Mutating a minibinder against the 3-isopropylmalate dehydratase small subunit

The target is the 3-isopropylmalate dehydratase small subunit.

Target sequence: MTGRALKYGADVNTDVIIPSRYLSLVDPHELGKHAMEGLDSDFAVKVKEHDVLVAGRNFGCGSSREQAPLALKYAGVKCVLADSFARIFFRNAINIGLPVMECEGIHANVKEGDVLSVDPAKGVVRNHRTGIAWNVPPVPEFLLEIMEKGLVQYVKDRRDRR

Starting binder sequence: MAEKLPEEEFREKFTDLLADVVFLLENGEDPFNEEIQERVQELKERADADSARLAINLLYQLAGEMKDEPDIQEFAAWAIKQYREVVEEEENQ

Co-folded model of the target and the binder:
Amino acid sequence: MTGRALKYGADVNTDVIIPSRYLSLVDPHELGKHAMEGLDSDFAVKVKEHDVLVAGRNFGCGSSREQAPLALKYAGVKCVLADSFARIFFRNAINIGLPVMECEGIHANVKEGDVLSVDPAKGVVRNHRTGIAWNVPPVPEFLLEIMEKGLVQYVKDRRDRR
Amino acid sequence: MAEKLPEEEFREKFTDLLADVVFLLENGEDPFNEEIQERVQELKERADADSARLAINLLYQLAGEMKDEPDIQEFAAWAIKQYREVVEEEENQ
Repeated sequence: MTGRALKYGADVNTDVIIPSRYLSLVDPHELGKHAMEGLDSDFAVKVKEHDVLVAGRNFGCGSSREQAPLALKYAGVKCVLADSFARIFFRNAINIGLPVMECEGIHANVKEGDVLSVDPAKGVVRNHRTGIAWNVPPVPEFLLEIMEKGLVQYVKDRRDRR
Repeated sequence: MAEKLPEEEFREKFTDLLADVVFLLENGEDPFNEEIQERVQELKERADADSARLAINLLYQLAGEMKDEPDIQEFAAWAIKQYREVVEEEENQ
């Protein structure tokens, strides 16, 4: 996939990604409307043009919130590239098919609006402006399938093969 | 005390459960029936926190893809609460 970078700093915690007052919402489309509300009131507009998040270290730190990566995905974020992630956030993001890729030095080597190519299947990220590339572990195959066809089709295809 | 399933085995059994929920809905049957509820509870008893997080995440995805299906919304909301108890229990220990 290809997208433009939307850049944030270090220590972006789950409280700013999805404020606690929205945690009772079940519909992920409603959660998405409130993504990043604790950090950037313009996020919903910005993400329409810049759908690859780039951040520093400890993205998703703070309390465990399954809703945080879900809110980002349904707000239109295609992936998150960060110097590092909190472990539980990283795991939750992978589980819902939001690609998260730990790219050491990405924050220092990306400017707002840079065009990035991201291949979660191969674990490759490239900045088109500079030619710098990062190689990271690929996303597990079953999650790539869910990302491609969606969960409902994935489980129907699994049932048909039984 | 119930023996916890390995994550891969839990994932396989839970996705089979979701497949049956979708099948019931498509055939005009109640996807939130007593048998489905019992299977959710049986898997809950065998879930560690990581498996419970996976279940919650898959349930949110189900709800998002089937937003116009009230029976699926009700099922997902209820099941998420079940598995969240597992996650919260570990966080309080």

All structures and binding effects here are computed rather than measured, so they may be mistaken.

Binder T15, in helix 1, hydrogen bonds to target R158. What does T15→F do to predicted affinity?

It raises it. F15 lies against target F142, I146, L151, Y154, V155 and R158, and the ring probably helps by covering a largely hydrophobic patch that threonine is too small to fill. This mutant becomes the parent sequence, the best design so far, on which further mutations are made.

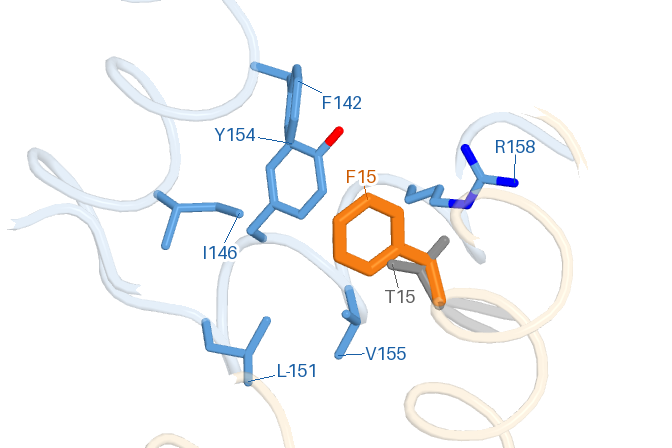
T15→F beside target F142, I146, L151, Y154, V155 and R158, with the old side chain gray, the new one orange and target residues blue. In every panel, a dashed line is a polar contact in that particular model; the text follows the consensus of the predictions, so the two can differ.

Binder Y60, in helix 3, touches target V26, Q67 and L70 and hydrogen bonds to Q67. Which word fits the predicted binding of Y60→S, stronger or weaker?

Weaker. S60 hydrogen bonds to the backbone of target V26, but the ring's contacts vanish, and binder N57 trades its bond to target N92 for one to the backbone of target E66. New polar contacts apparently cannot replace the aromatic packing, so Y60 stays.

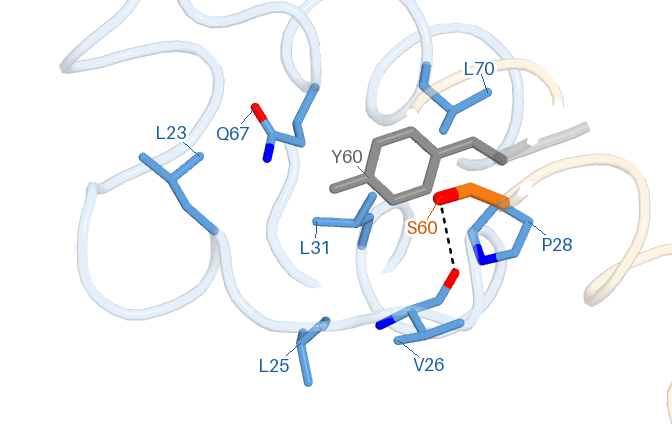
Y60→S with nearby target residues, including V26, Q67 and L70.

Binder E12, in helix 1, meets target R158 through packing, a salt bridge and a backbone hydrogen bond. Is the E12→D mutant a weaker or stronger partner for the target?

Apparently neither, according to the prediction. D12 loses the backbone bond but keeps the packing and salt bridge, suggesting that either acid can serve here. The parent sequence keeps E12.

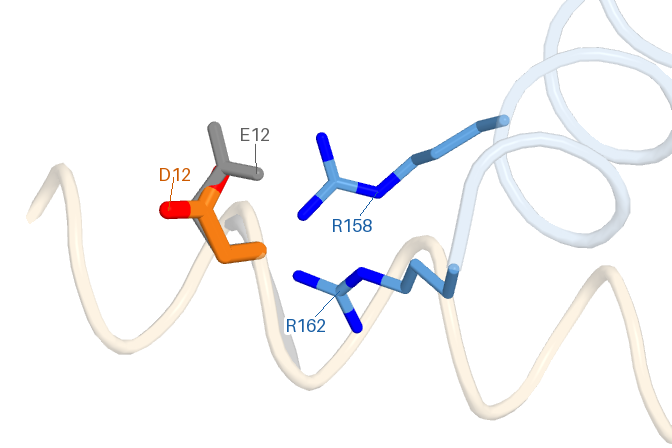
E12→D beside target R158 and R162.

Binder E65, in helix 3, rests against target G150, L151 and V152 and hydrogen bonds to the backbone of the last two. Is E65→Y an upgrade over the parent sequence?

No, it is a predicted downgrade and is dropped. Y65 touches only target V152, both backbone bonds disappear, and some contacts elsewhere go too. A carboxylate is well suited to accepting bonds from backbone NH groups, a job that tyrosine probably cannot do in this space.

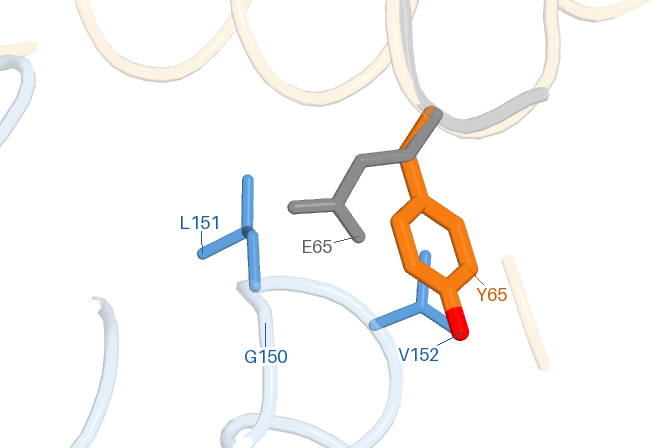
E65→Y beside target G150, L151 and V152.

Binder R53, in helix 3, hydrogen bonds to target S64 and lies against target E66 and I88. Imagine a mutant differing from the parent sequence only by R53→K. How would its affinity compare?

Its predicted affinity is far lower. K53 merely grazes target N92, and binder Q61 loses its bond to the backbone of target N95. Since the charge is unchanged, arginine's reach and its broad, flat guanidinium group are probably what matter. R53 stays.

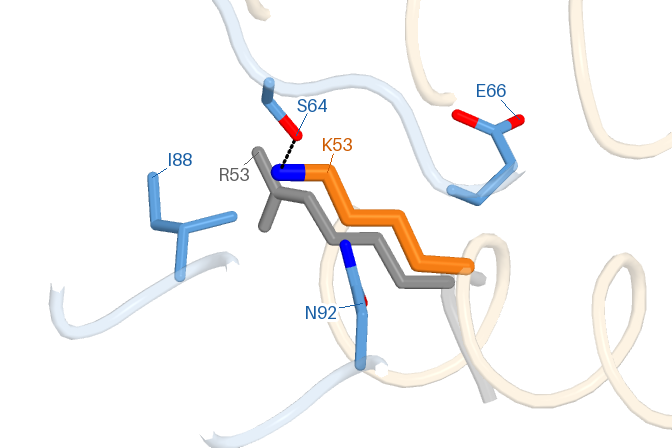
R53→K beside target S64, E66, I88 and N92.

Binder K67, in the loop after helix 3, has only a glancing contact with target H29. Is K67→H likely to harm binding?

No, it is predicted to help. H67 settles against target H29, perhaps because a compact ring offers a better packing surface than a flexible lysine. H67 joins F15 in the parent sequence.

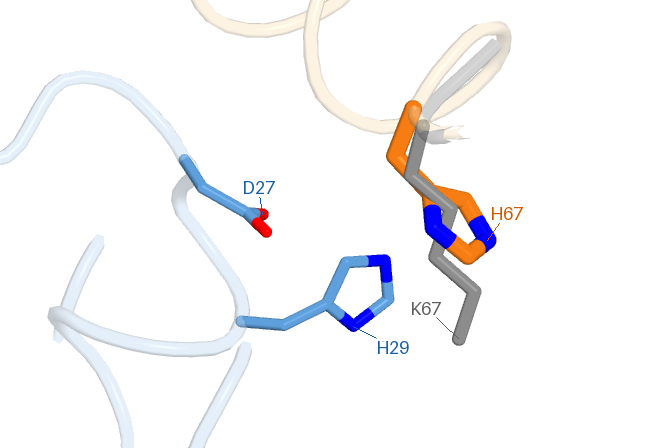
K67→H beside target D27 and H29.

Binder E65 still contacts target G150, L151 and V152, with its hydrogen bonds to the backbone. What does E65→N do to predicted affinity?

It lowers it. N65 keeps only the contact with target V152. Both a large aromatic and a small amide lose the backbone bonds, which suggests that this site needs glutamate's length, its charge or both. E65 stays.

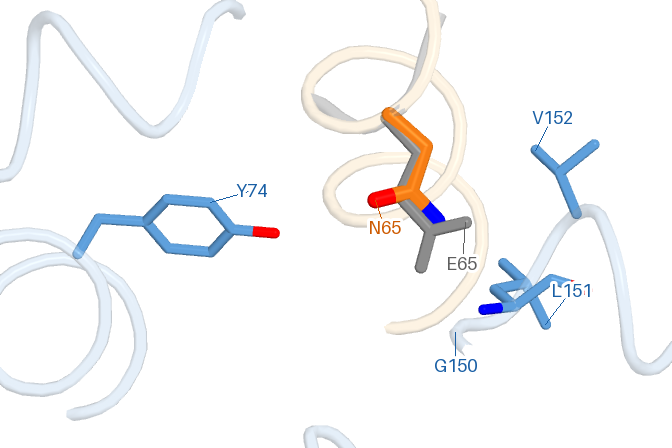
E65→N beside target Y74, G150, L151 and V152.

Binder R84, in helix 4, forms a salt bridge with target E66. Would you call the predicted binding of R84→Y stronger or weaker?

Neither; it is about equal. Y84 touches target E66 and hydrogen bonds to it and to target Q67. Binder R53 picks up a salt bridge to that same glutamate, while binder G64 loses its bond to target H29. The gains and losses may cancel, and the parent sequence keeps R84.

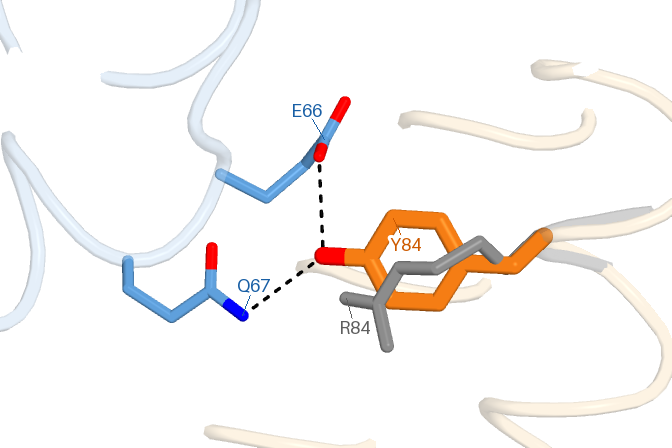
R84→Y beside target E66 and Q67.

In helix 1, binder R11 touches target F142 and binder F23 touches target R159, while the binder's loop residue H67 sits against target H29. Is the R11→L + F23→Y + H67→L mutant a weaker or stronger partner?

Far weaker, the prediction suggests, and none of these mutations is kept. L11 and Y23 retain their predecessors' partners, but L67 only brushes target D27 and H29. Binder G64 loses its bond to target H29, and binder N57 its packing against target N92. Loosening around the loop is a plausible cause, though this mutant cannot separate the three mutations.

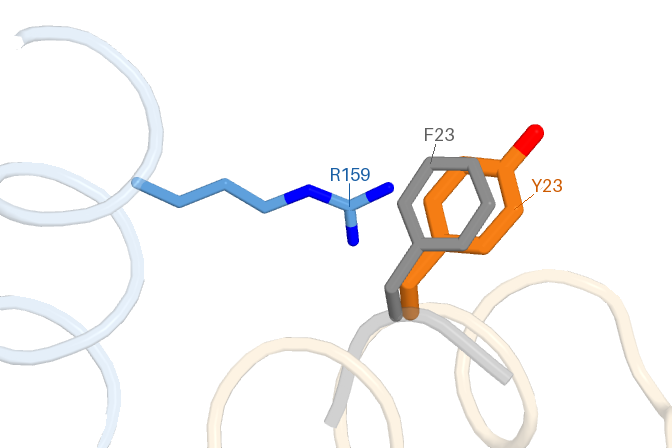
F23→Y, one of the three mutations, beside target R159.

Binder F15 now contacts target F142, I146, Y154, V155 and R158. A turn along helix 1, binder A19 touches target V155 and R159, while binder Y83 in helix 4 has no lasting target contact. Is F15→T + A19→G + Y83→F an upgrade?

No, it is computed to be a downgrade and is set aside. T15 keeps only target Y154 and a hydrogen bond to target R158, G19 hardly reaches the target, and F83 stays out of the interface. Binder E12 also loses its salt bridge. Undoing the favorable T15→F probably contributes, and glycine may destabilize the helix as well.

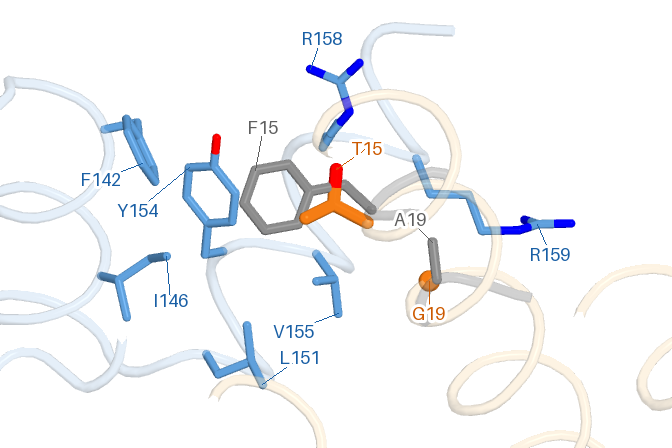
F15→T + A19→G beside target F142, I146, L151, Y154, V155, R158 and R159.

Binder F23 lies against target R159. Imagine making F23→Y on its own. How would affinity compare with that of the parent sequence?

Predicted affinity is roughly unchanged, and F23 stays. Y23 makes the same contact, so the hydroxyl seems to add little. The large loss in the earlier mutant containing Y23 therefore more likely comes from R11→L, H67→L or the combination of mutations.

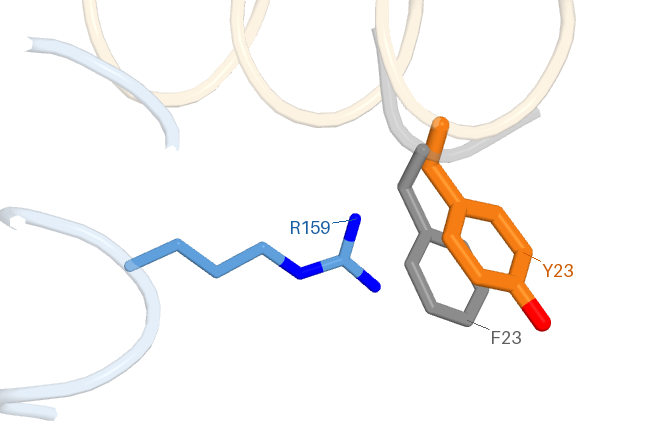
F23→Y beside target R159.

Binder D50, in helix 3, both presses against target R91 and forms a salt bridge with it. Is D50→E likely to be harmful?

Yes, it is predicted to harm binding. E50 forms salt bridges with target R87 and R91 but loses the packing. The shorter acid may fit more snugly, and an extra salt bridge is no guarantee of improvement. D50 stays.

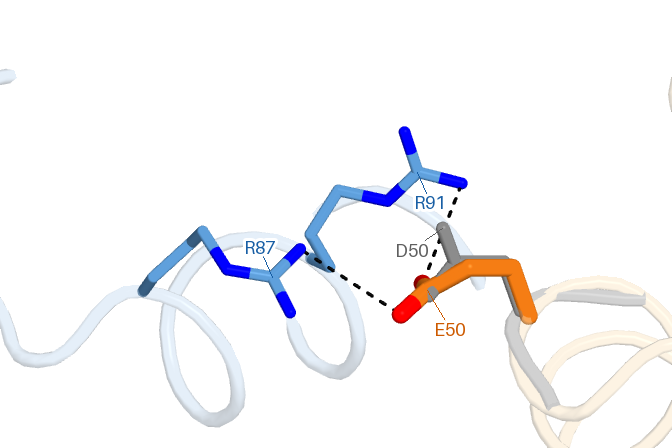
D50→E beside target R87 and R91.

Binder D20 in helix 1 forms a salt bridge with target R159. Binder L62 in helix 3 skims target L151 and V152, and binder E91 in helix 4 just reaches target S64. What does D20→T + L62→Y + E91→L do to predicted affinity?

It lowers it, so the parent sequence stands. Y62 makes fuller contact with target L151 and V152, but T20 loses the salt bridge and L91 has no stable partner. Binder V22, E26 and H67 also lose packing. These losses may outweigh the gain, although no single mutation can be blamed.

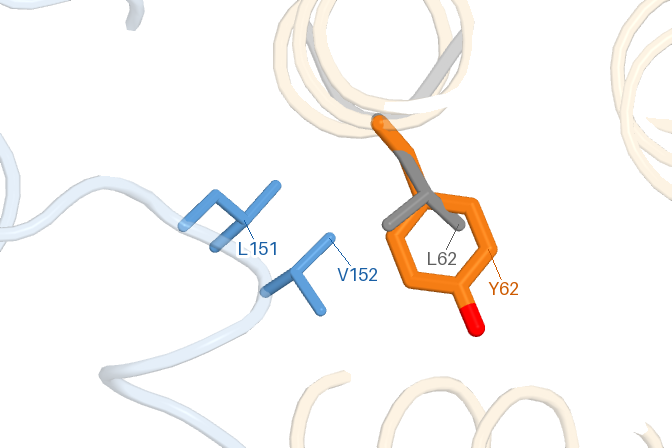
L62→Y, one of the three mutations, beside target L151 and V152.

Binder G64, near the end of helix 3, hydrogen bonds through its backbone to target H29. Which word fits the predicted binding of G64→D, stronger or weaker?

Weaker. D64 touches target P28 and Y74 and hydrogen bonds to target H29 and Y74, but binder Y60 loses its packing against target V26 and Q67, as does binder N57 against target N92. The added side chain may nudge the helix out of its seat. G64 stays.

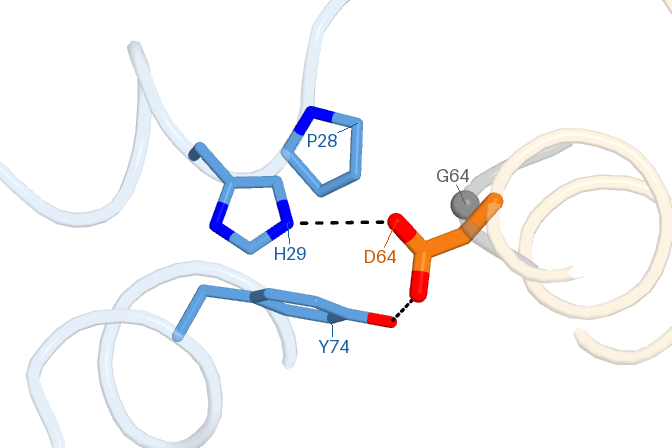
G64→D beside target P28, H29 and Y74.

Binder E12 pairs with target R158. In helix 3, binder L59 has no persistent target contact and binder Q61 touches target L151. Is the E12→D + L59→S + Q61→W mutant a weaker or stronger partner?

Stronger, it appears from the prediction, and all three mutations are kept. W61 spreads across target N95, I96, G97, I146 and L151, D12 keeps the salt bridge, and S59 stays clear of the target. Binder H67 gains a hydrogen bond to target D27, while binder V22 and L58 lose some packing. Since E12→D alone makes little difference, the large tryptophan ring is the likeliest contributor, but no mutant isolates it.

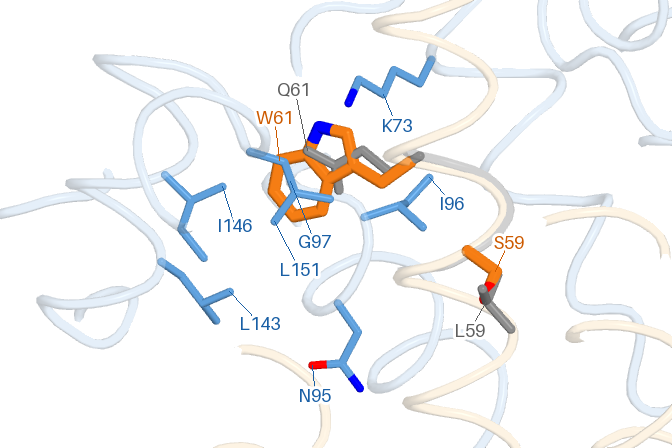
Q61→W + L59→S with target K73, N95, I96, G97, L143, I146 and L151.

The best design overall carries E12→D + T15→F + L59→S + Q61→W + K67→H. It is predicted to bind far better than the starting binder, and its interface is modelled with confidence.

Final binder sequence: MAEKLPEEEFRDKFFDLLADVVFLLENGEDPFNEEIQERVQELKERADADSARLAINLSYWLAGEMHDEPDIQEFAAWAIKQYREVVEEEENQ

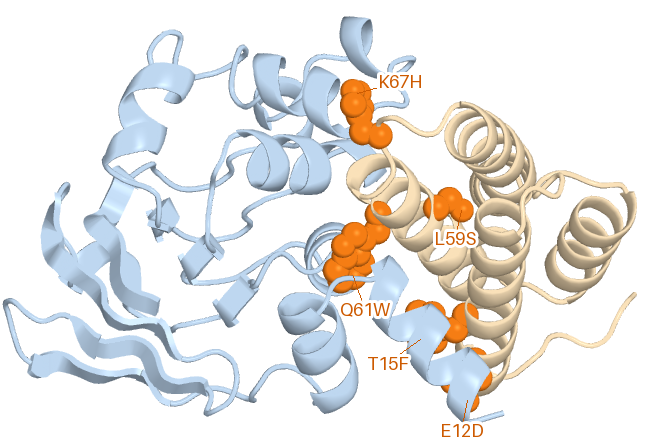
The final complex, with the target pale blue, the binder pale orange and side chains that differ from the start as orange spheres.

The predictions favor an interface carried mainly by binder helices 1 and 3, with aromatic side chains on the target's hydrophobic surfaces. Binder F15 and probably W61 cover the region around target I146 and L151, while binder Y60 covers target V26 and L70. In the binder's loop, histidine at 67 suits target H29.

They also favor closely fitted polar residues in the binder: arginine at 53 against target I88, aspartate at 50 against target R91, and glutamate at 65 for the backbone of target L151 and V152. There is more freedom at binder positions 12 (either acid), 23 (phenylalanine or tyrosine) and 84 (arginine or tyrosine).

The predictions argue against small residues at binder 15 or 60, aspartate in place of G64, and even the conservative swaps R53→K and D50→E. A new contact seems to help only when it is worth more than those it disturbs.